Shaping a minibinder against a Knr4/Smi1-like protein

The target is a Knr4/Smi1-like domain-containing protein from Micromonosporaceae, and the starting design is a helical minibinder of 81 residues. Every structure and outcome here is computed, and none comes from an assay.

Target sequence: MPYYQPQQPASAQNLARLEERVGRTLPASYRDHLLQQDGGRMDNNDQYLHTVFSVGDVKPIASIFSRLDTFAGRVPEWLLPVARDEGGNLFALSLREKDFGSVWFWDHEFEADEGEPPTEDNIRLITSDWATFIQSMNPITI

Starting design: SEFDDYLEHRAEHFLALYNRLRELIGDDDPGAEALAKAKEEFTAIYAATKAGDLDEDDFEERSSSILYRLFKMLRYRLRQQ

The binder lays its first and third helices across a surface made largely of loops. At the center, its E60 forms salt bridges with the target's R41 and R84, while its R10 and S64 engage the target's E86. The first helix runs from the target's N-terminal stretch to its C-terminal I142, and the third reaches from the target's K59 to Y48 and I140. Each mutant is built on the best design so far, the current lead, and compared with it.

The mutant carrying Y6E and R20Q is predicted to bind far worse. In the lead, Y6 lies against the target's R41 and H50 and hydrogen-bonds to the latter, while R20 rests on the target's I142. Glutamate lacks the broad ring and glutamine is shorter than arginine, so either loss could matter. The mutant has no reliable placement on the target, leaving its contacts unknown.

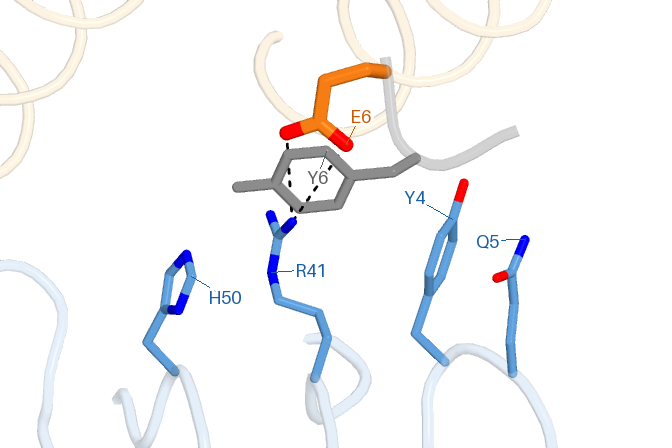
Y6E near target residues Y4, Q5, R41 and H50, with the old side chain gray, the new one orange and the target's residues blue. These views use one predicted model apiece and draw its polar contacts as dashes; the discussion ignores those that don't recur across predictions.

Together, D5E and E60N are predicted to weaken binding greatly. The binder's D5 only grazes the target's Q5, whereas E60 pairs with the target's R41 and R84 and leans on its H50. Neutral asparagine cannot form salt bridges, which makes E60N the likelier cause, though it is not tested alone. Again no dependable complex emerges.

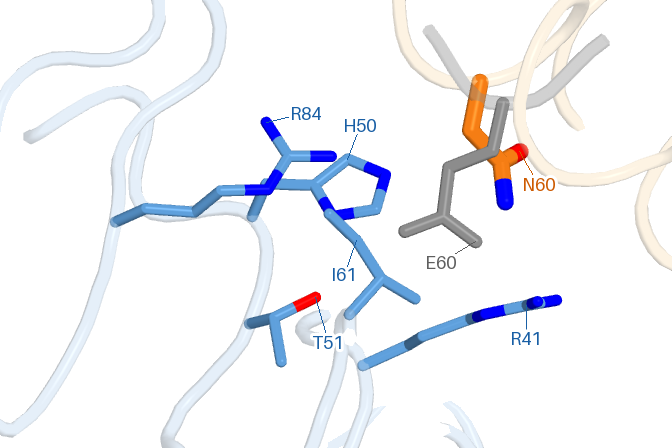
E60N with target residues R41, H50, T51, I61 and R84.

With E2D and S64N, the design is predicted to bind much worse. The binder's residue 2 trades its contacts with the target's Q5 and Q7 for a backbone hydrogen bond to the target's Y4. Residue 64 gives up its hold on the target's E86 and merely brushes H50 there. The binder shifts, losing Y6's hydrogen bond among other contacts. Asparagine may be too large where serine fits, but the replacements cannot be separated.

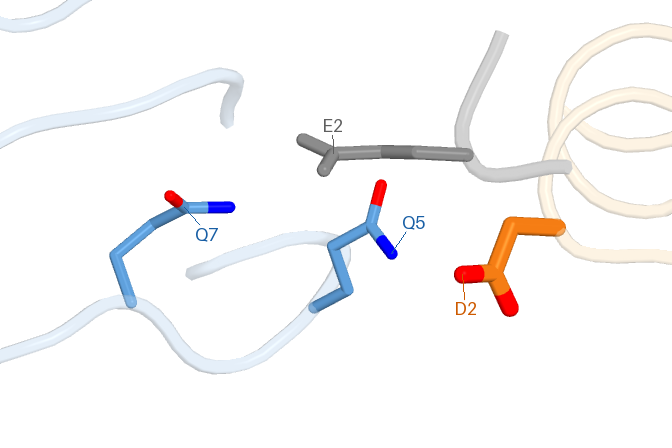
E2D beside the target's Q5 and Q7.

The combination of H13R, A16F and L17W is also predicted to bind far worse. The lead's H13 hydrogen-bonds to the target's N44, and its A16 and L17 touch the target's I142, the leucine only faintly. All three side chains grow, so crowding is plausible, but no trustworthy arrangement is found that could show it.

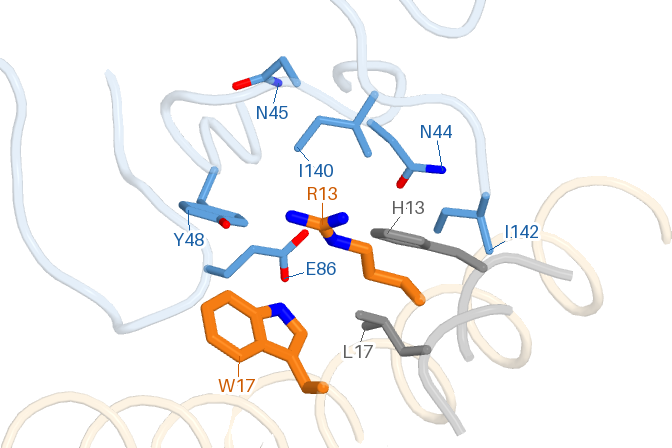
H13R and L17W among the target's N44, N45, Y48, E86, I140 and I142.

D5H is predicted to weaken binding. Where aspartate hardly reaches the target's Q5, histidine packs against and hydrogen-bonds to the target's Y4. Meanwhile the binder's E2 loses its hydrogen bonds to the target's Q5 and Q7. The ring appears to rearrange this edge of the interface without any net benefit.

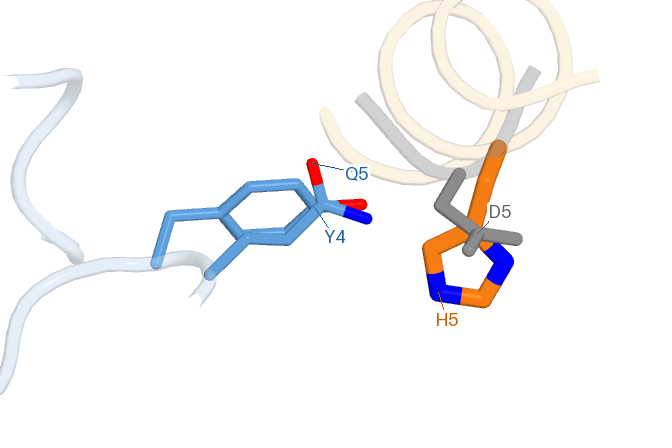
D5H next to the target's Y4 and Q5.

L67I is predicted to leave binding about the same. Neither residue keeps steady contact with the target from this position in the third helix, and the two are alike in size and hydrophobicity. The starting design remains the current lead.

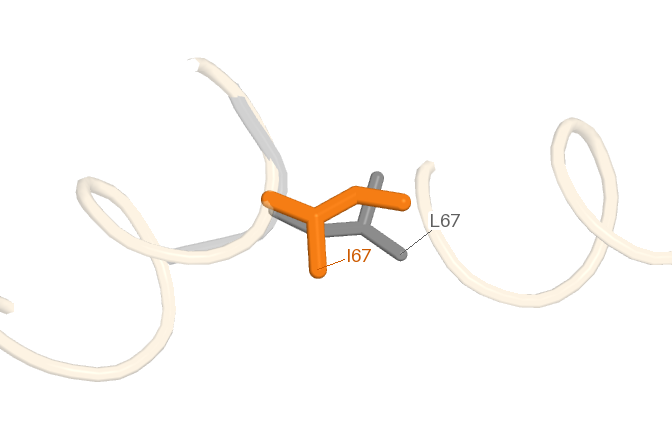
L67I, with no target residue near enough to draw.

Pairing E2S with Y68N is predicted to make binding much weaker, and the binder finds no convincing position. Serine lacks the reach of E2, which contacts the target's Q5 and Q7. Asparagine lacks the ring with which Y68 covers the target's E86 and G87 and extends a hydrogen bond to its N89. Glycine leaves backbone exposed for a flat ring to lie on, so the tyrosine may be the greater loss.

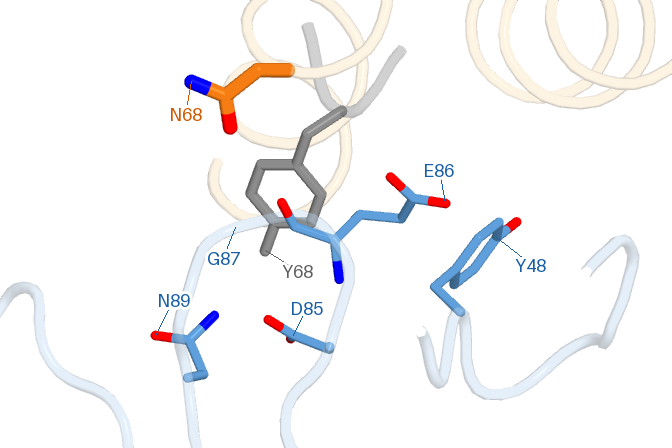
Y68N with the target's Y48, D85, E86, G87 and N89.

R20H alone is predicted to bind far worse. Arginine rests on the target's I142, but histidine hydrogen-bonds to the target's Y48 in a shifted complex. The binder's E2 loses its contacts, and its R10 comes close to the like charge of the target's R41. The long arginine chain may help hold the helix in place. This sensitivity also means that the earlier result for Y6E with R20Q cannot be assigned to the tyrosine alone.

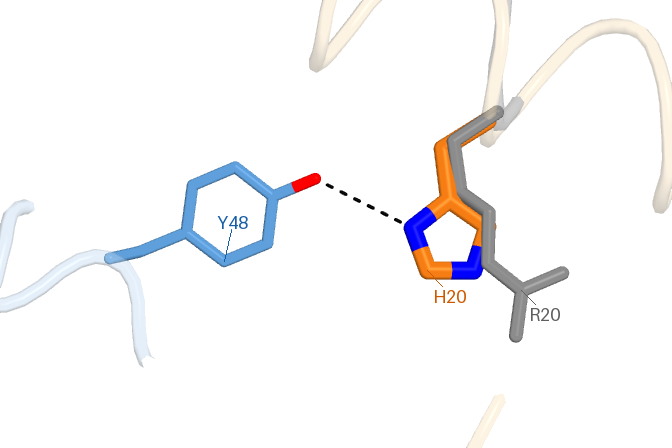
R20H and the target's Y48, with the old binder laid onto the new pose.

N19D is predicted to strengthen binding. Neither side chain at this first-helix position steadily touches the target. Elsewhere, the binder's E60 gains packing on the target's I61 and its S64 a hydrogen bond to the target's R84, while its D57 loses a salt bridge to the target's K59. The effect seems indirect, and the contacts do not reveal its cause. This mutant becomes the current lead.

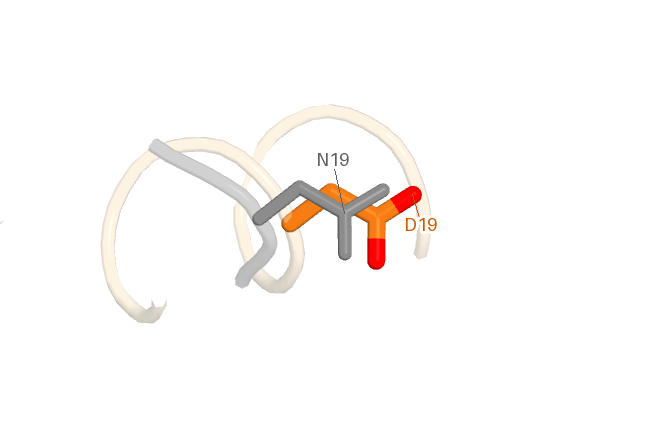
N19D, with no target residue within drawing range.

Adding H13Q and E61L is predicted to improve binding further, and both are carried forward. Glutamine keeps the hydrogen bond to the target's N44. Leucine packs on the target's I61 as glutamate did, but offers it a fully hydrophobic partner. That is a reasonable source of the gain, though neither replacement is isolated. The hydrogen bonds from the binder's E2 and H9 disappear, suggesting that these bonds are not indispensable.

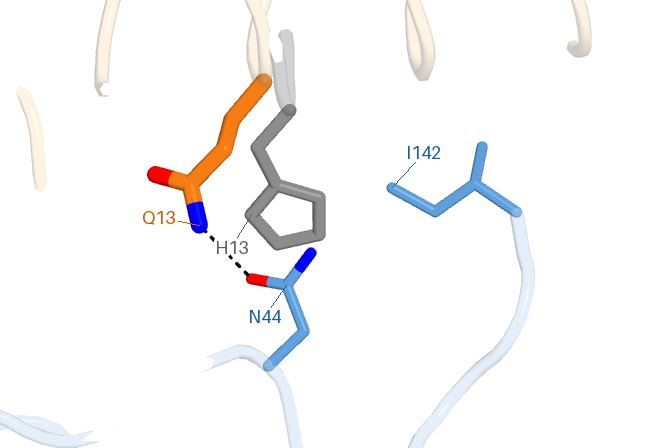
H13Q near the target's N44 and I142.

The mutant with D5E, S65D and R75P is predicted to bind about as well as the current lead, which stays. The binder's residues 5 and 65 remain marginal, skimming the target's N-terminal stretch and E86 respectively. Proline gives up arginine's hydrogen bond to the target's Y48, while the bonds from the binder's E2 and H9 return, so gains and losses may cancel. The apparent tolerance of D5E adds to the earlier suspicion of E60N.

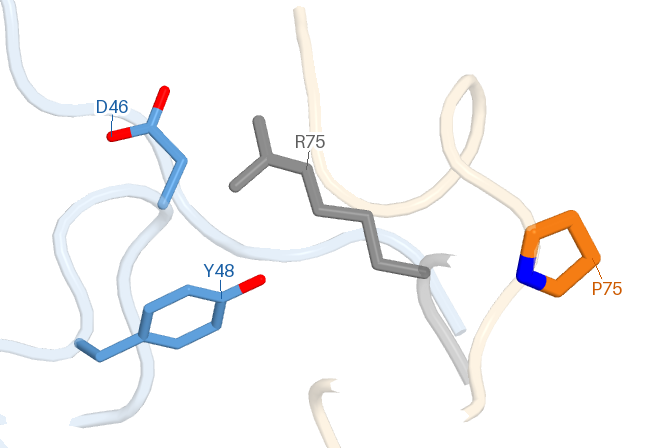
R75P beside the target's D46 and Y48.

A48R, L67I and F71L together are predicted to strengthen binding, and all three enter the lead. The binder's residue 48, in the second helix, has no lasting target contact before or after, and I67 just reaches the target's E86. F71 lay against the target's N44 and Y48, whereas L71 sits against its Y48 and I140. The binder's R75 gains packing on the target's D46, and its E2 and H9 regain hydrogen bonds. Leucine may fit this hydrophobic patch more neatly, but it cannot be credited separately, even though L67I alone made little difference earlier.

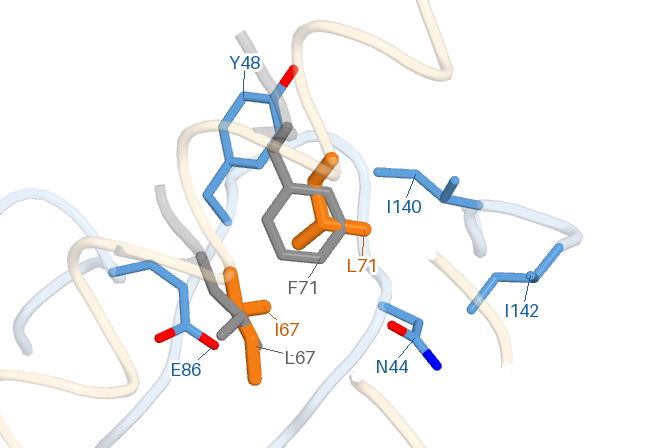
F71L and L67I with the target's N44, Y48, E86, I140 and I142.

With K72D, the binder is predicted to bind much worse. Lysine packs against the target's Y48, as its long hydrocarbon stem allows, while short, acidic aspartate makes no steady contact. The binder's L71 and L74 also lose touch with the target's I140 and I142 respectively, so the lysine probably helps seat this whole end of the helix.

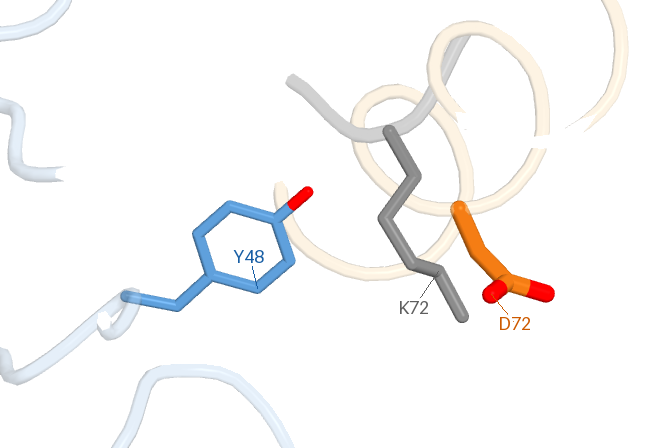
K72D next to the target's Y48.

L71W with L74D is predicted to weaken binding. Tryptophan spreads over the target's N44, Y48, I140 and I142, but aspartate abandons leucine's contact with I142. The binder's L17 and K72 lose their packing too. The large ring may displace its neighbors, or the new charge may be unwelcome beside a hydrophobic patch.

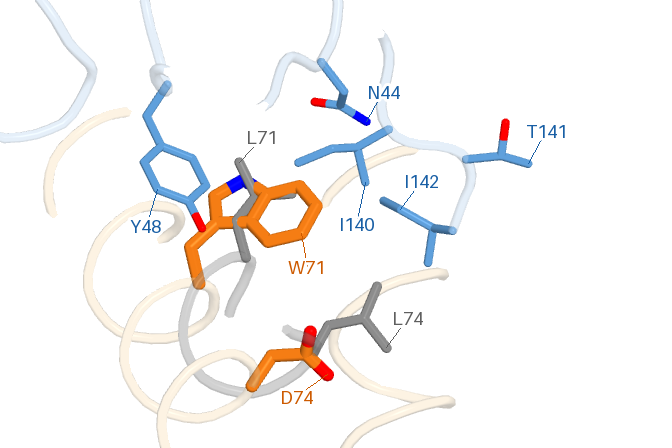
L71W and L74D among the target's N44, Y48, I140, T141 and I142.

The mutant bearing A16L and Y68H is predicted to bind worse. The binder's residue 16 still only grazes the target's I142, and histidine meets the same target residues as tyrosine: Y48, E86 and G87. Packing is lost between the binder's Q13 and the target's N44, and between its R75 and the target's I140. A smaller, more polar ring may cover the loop less well, but the contacts give no clear explanation.

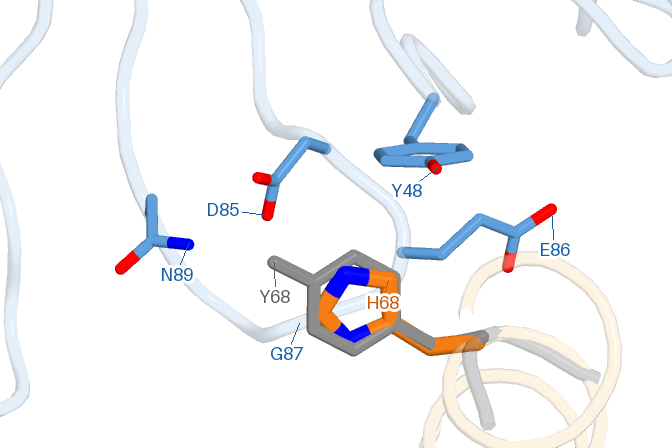
Y68H with the target's Y48, D85, E86, G87 and N89.

H9M is predicted to weaken binding sharply. Methionine keeps the packing on the target's Y4 but cannot replace histidine's hydrogen bond to its D43. Far along the interface, the binder's L71 loses the target's I140 and its K72 loses the target's Y48. Since an earlier lead managed without the D43 bond, the shape of the histidine ring may matter along with its polarity.

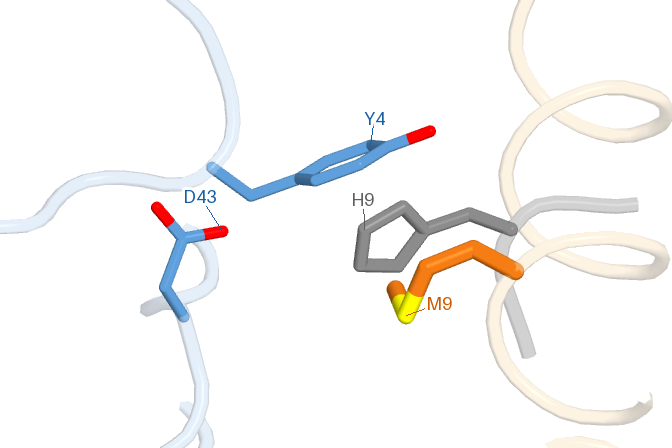
H9M near the target's Y4 and D43.

Combining R10F and L71R is predicted to give far weaker binding. Phenylalanine forfeits the salt bridge to the target's E86 and packs on its Y4 and D43 instead. R71 takes up a bridge to E86 and keeps the target's Y48, but leaves its I140. The binder's Q13 also loses the target's N44. Supplying the charge from the other helix apparently does not make up for these losses.

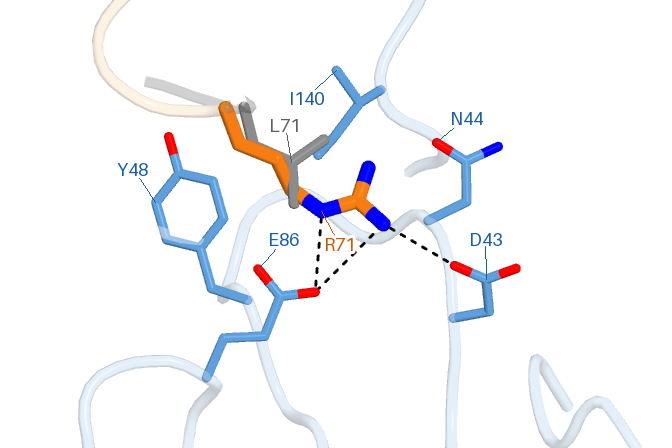
L71R with the target's D43, N44, Y48, E86 and I140.

The best design overall carries H13Q, N19D, A48R, E61L, L67I and F71L. It is predicted to bind far better than the starting design, with a confidently modelled interface.

Final design: SEFDDYLEHRAEQFLALYDRLRELIGDDDPGAEALAKAKEEFTAIYARTKAGDLDEDDFELRSSSIIYRLLKMLRYRLRQQ

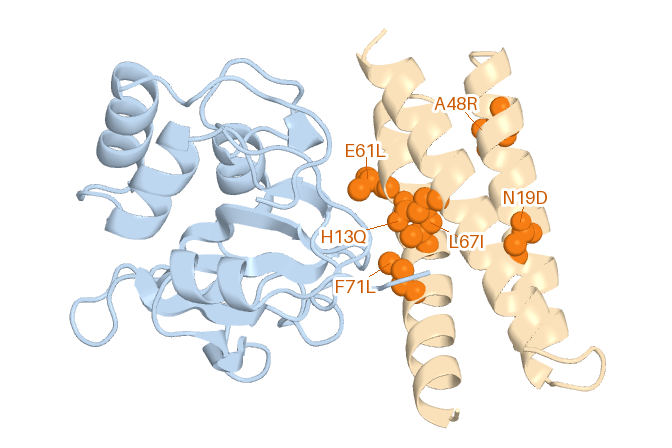
The final complex, with the target pale blue, the binder pale orange and the side chains that differ from the start as orange spheres.

The predictions favor a binder that matches the target's charged center: glutamate at binder position 60 for R41 and R84, arginine at 10 for E86, and a small hydrogen-bonding serine at 64. Around these, they favor tyrosine at 6 against the target's H50, tyrosine at 68 over its E86 and G87, histidine at 9 by its Y4 and D43, and glutamine at 13 for its N44. The target's I61 suits leucine at binder position 61. Its Y48, I140 and I142 patch suits leucines at 71 and 74, flanked by the long side chains of the binder's R20 and K72.

The clearest replacements to avoid, each predicted to be very costly on its own, are R20H, K72D and H9M, with D5H a lesser liability. The other preferences rest on modelled contacts and combined replacements, which caution against removing the central charges or placing bulk or charge at binder position 71. Extra contacts at one residue are a poor guide when its neighbors lose theirs, and a position away from the interface, such as the binder's 19, can still improve predicted binding.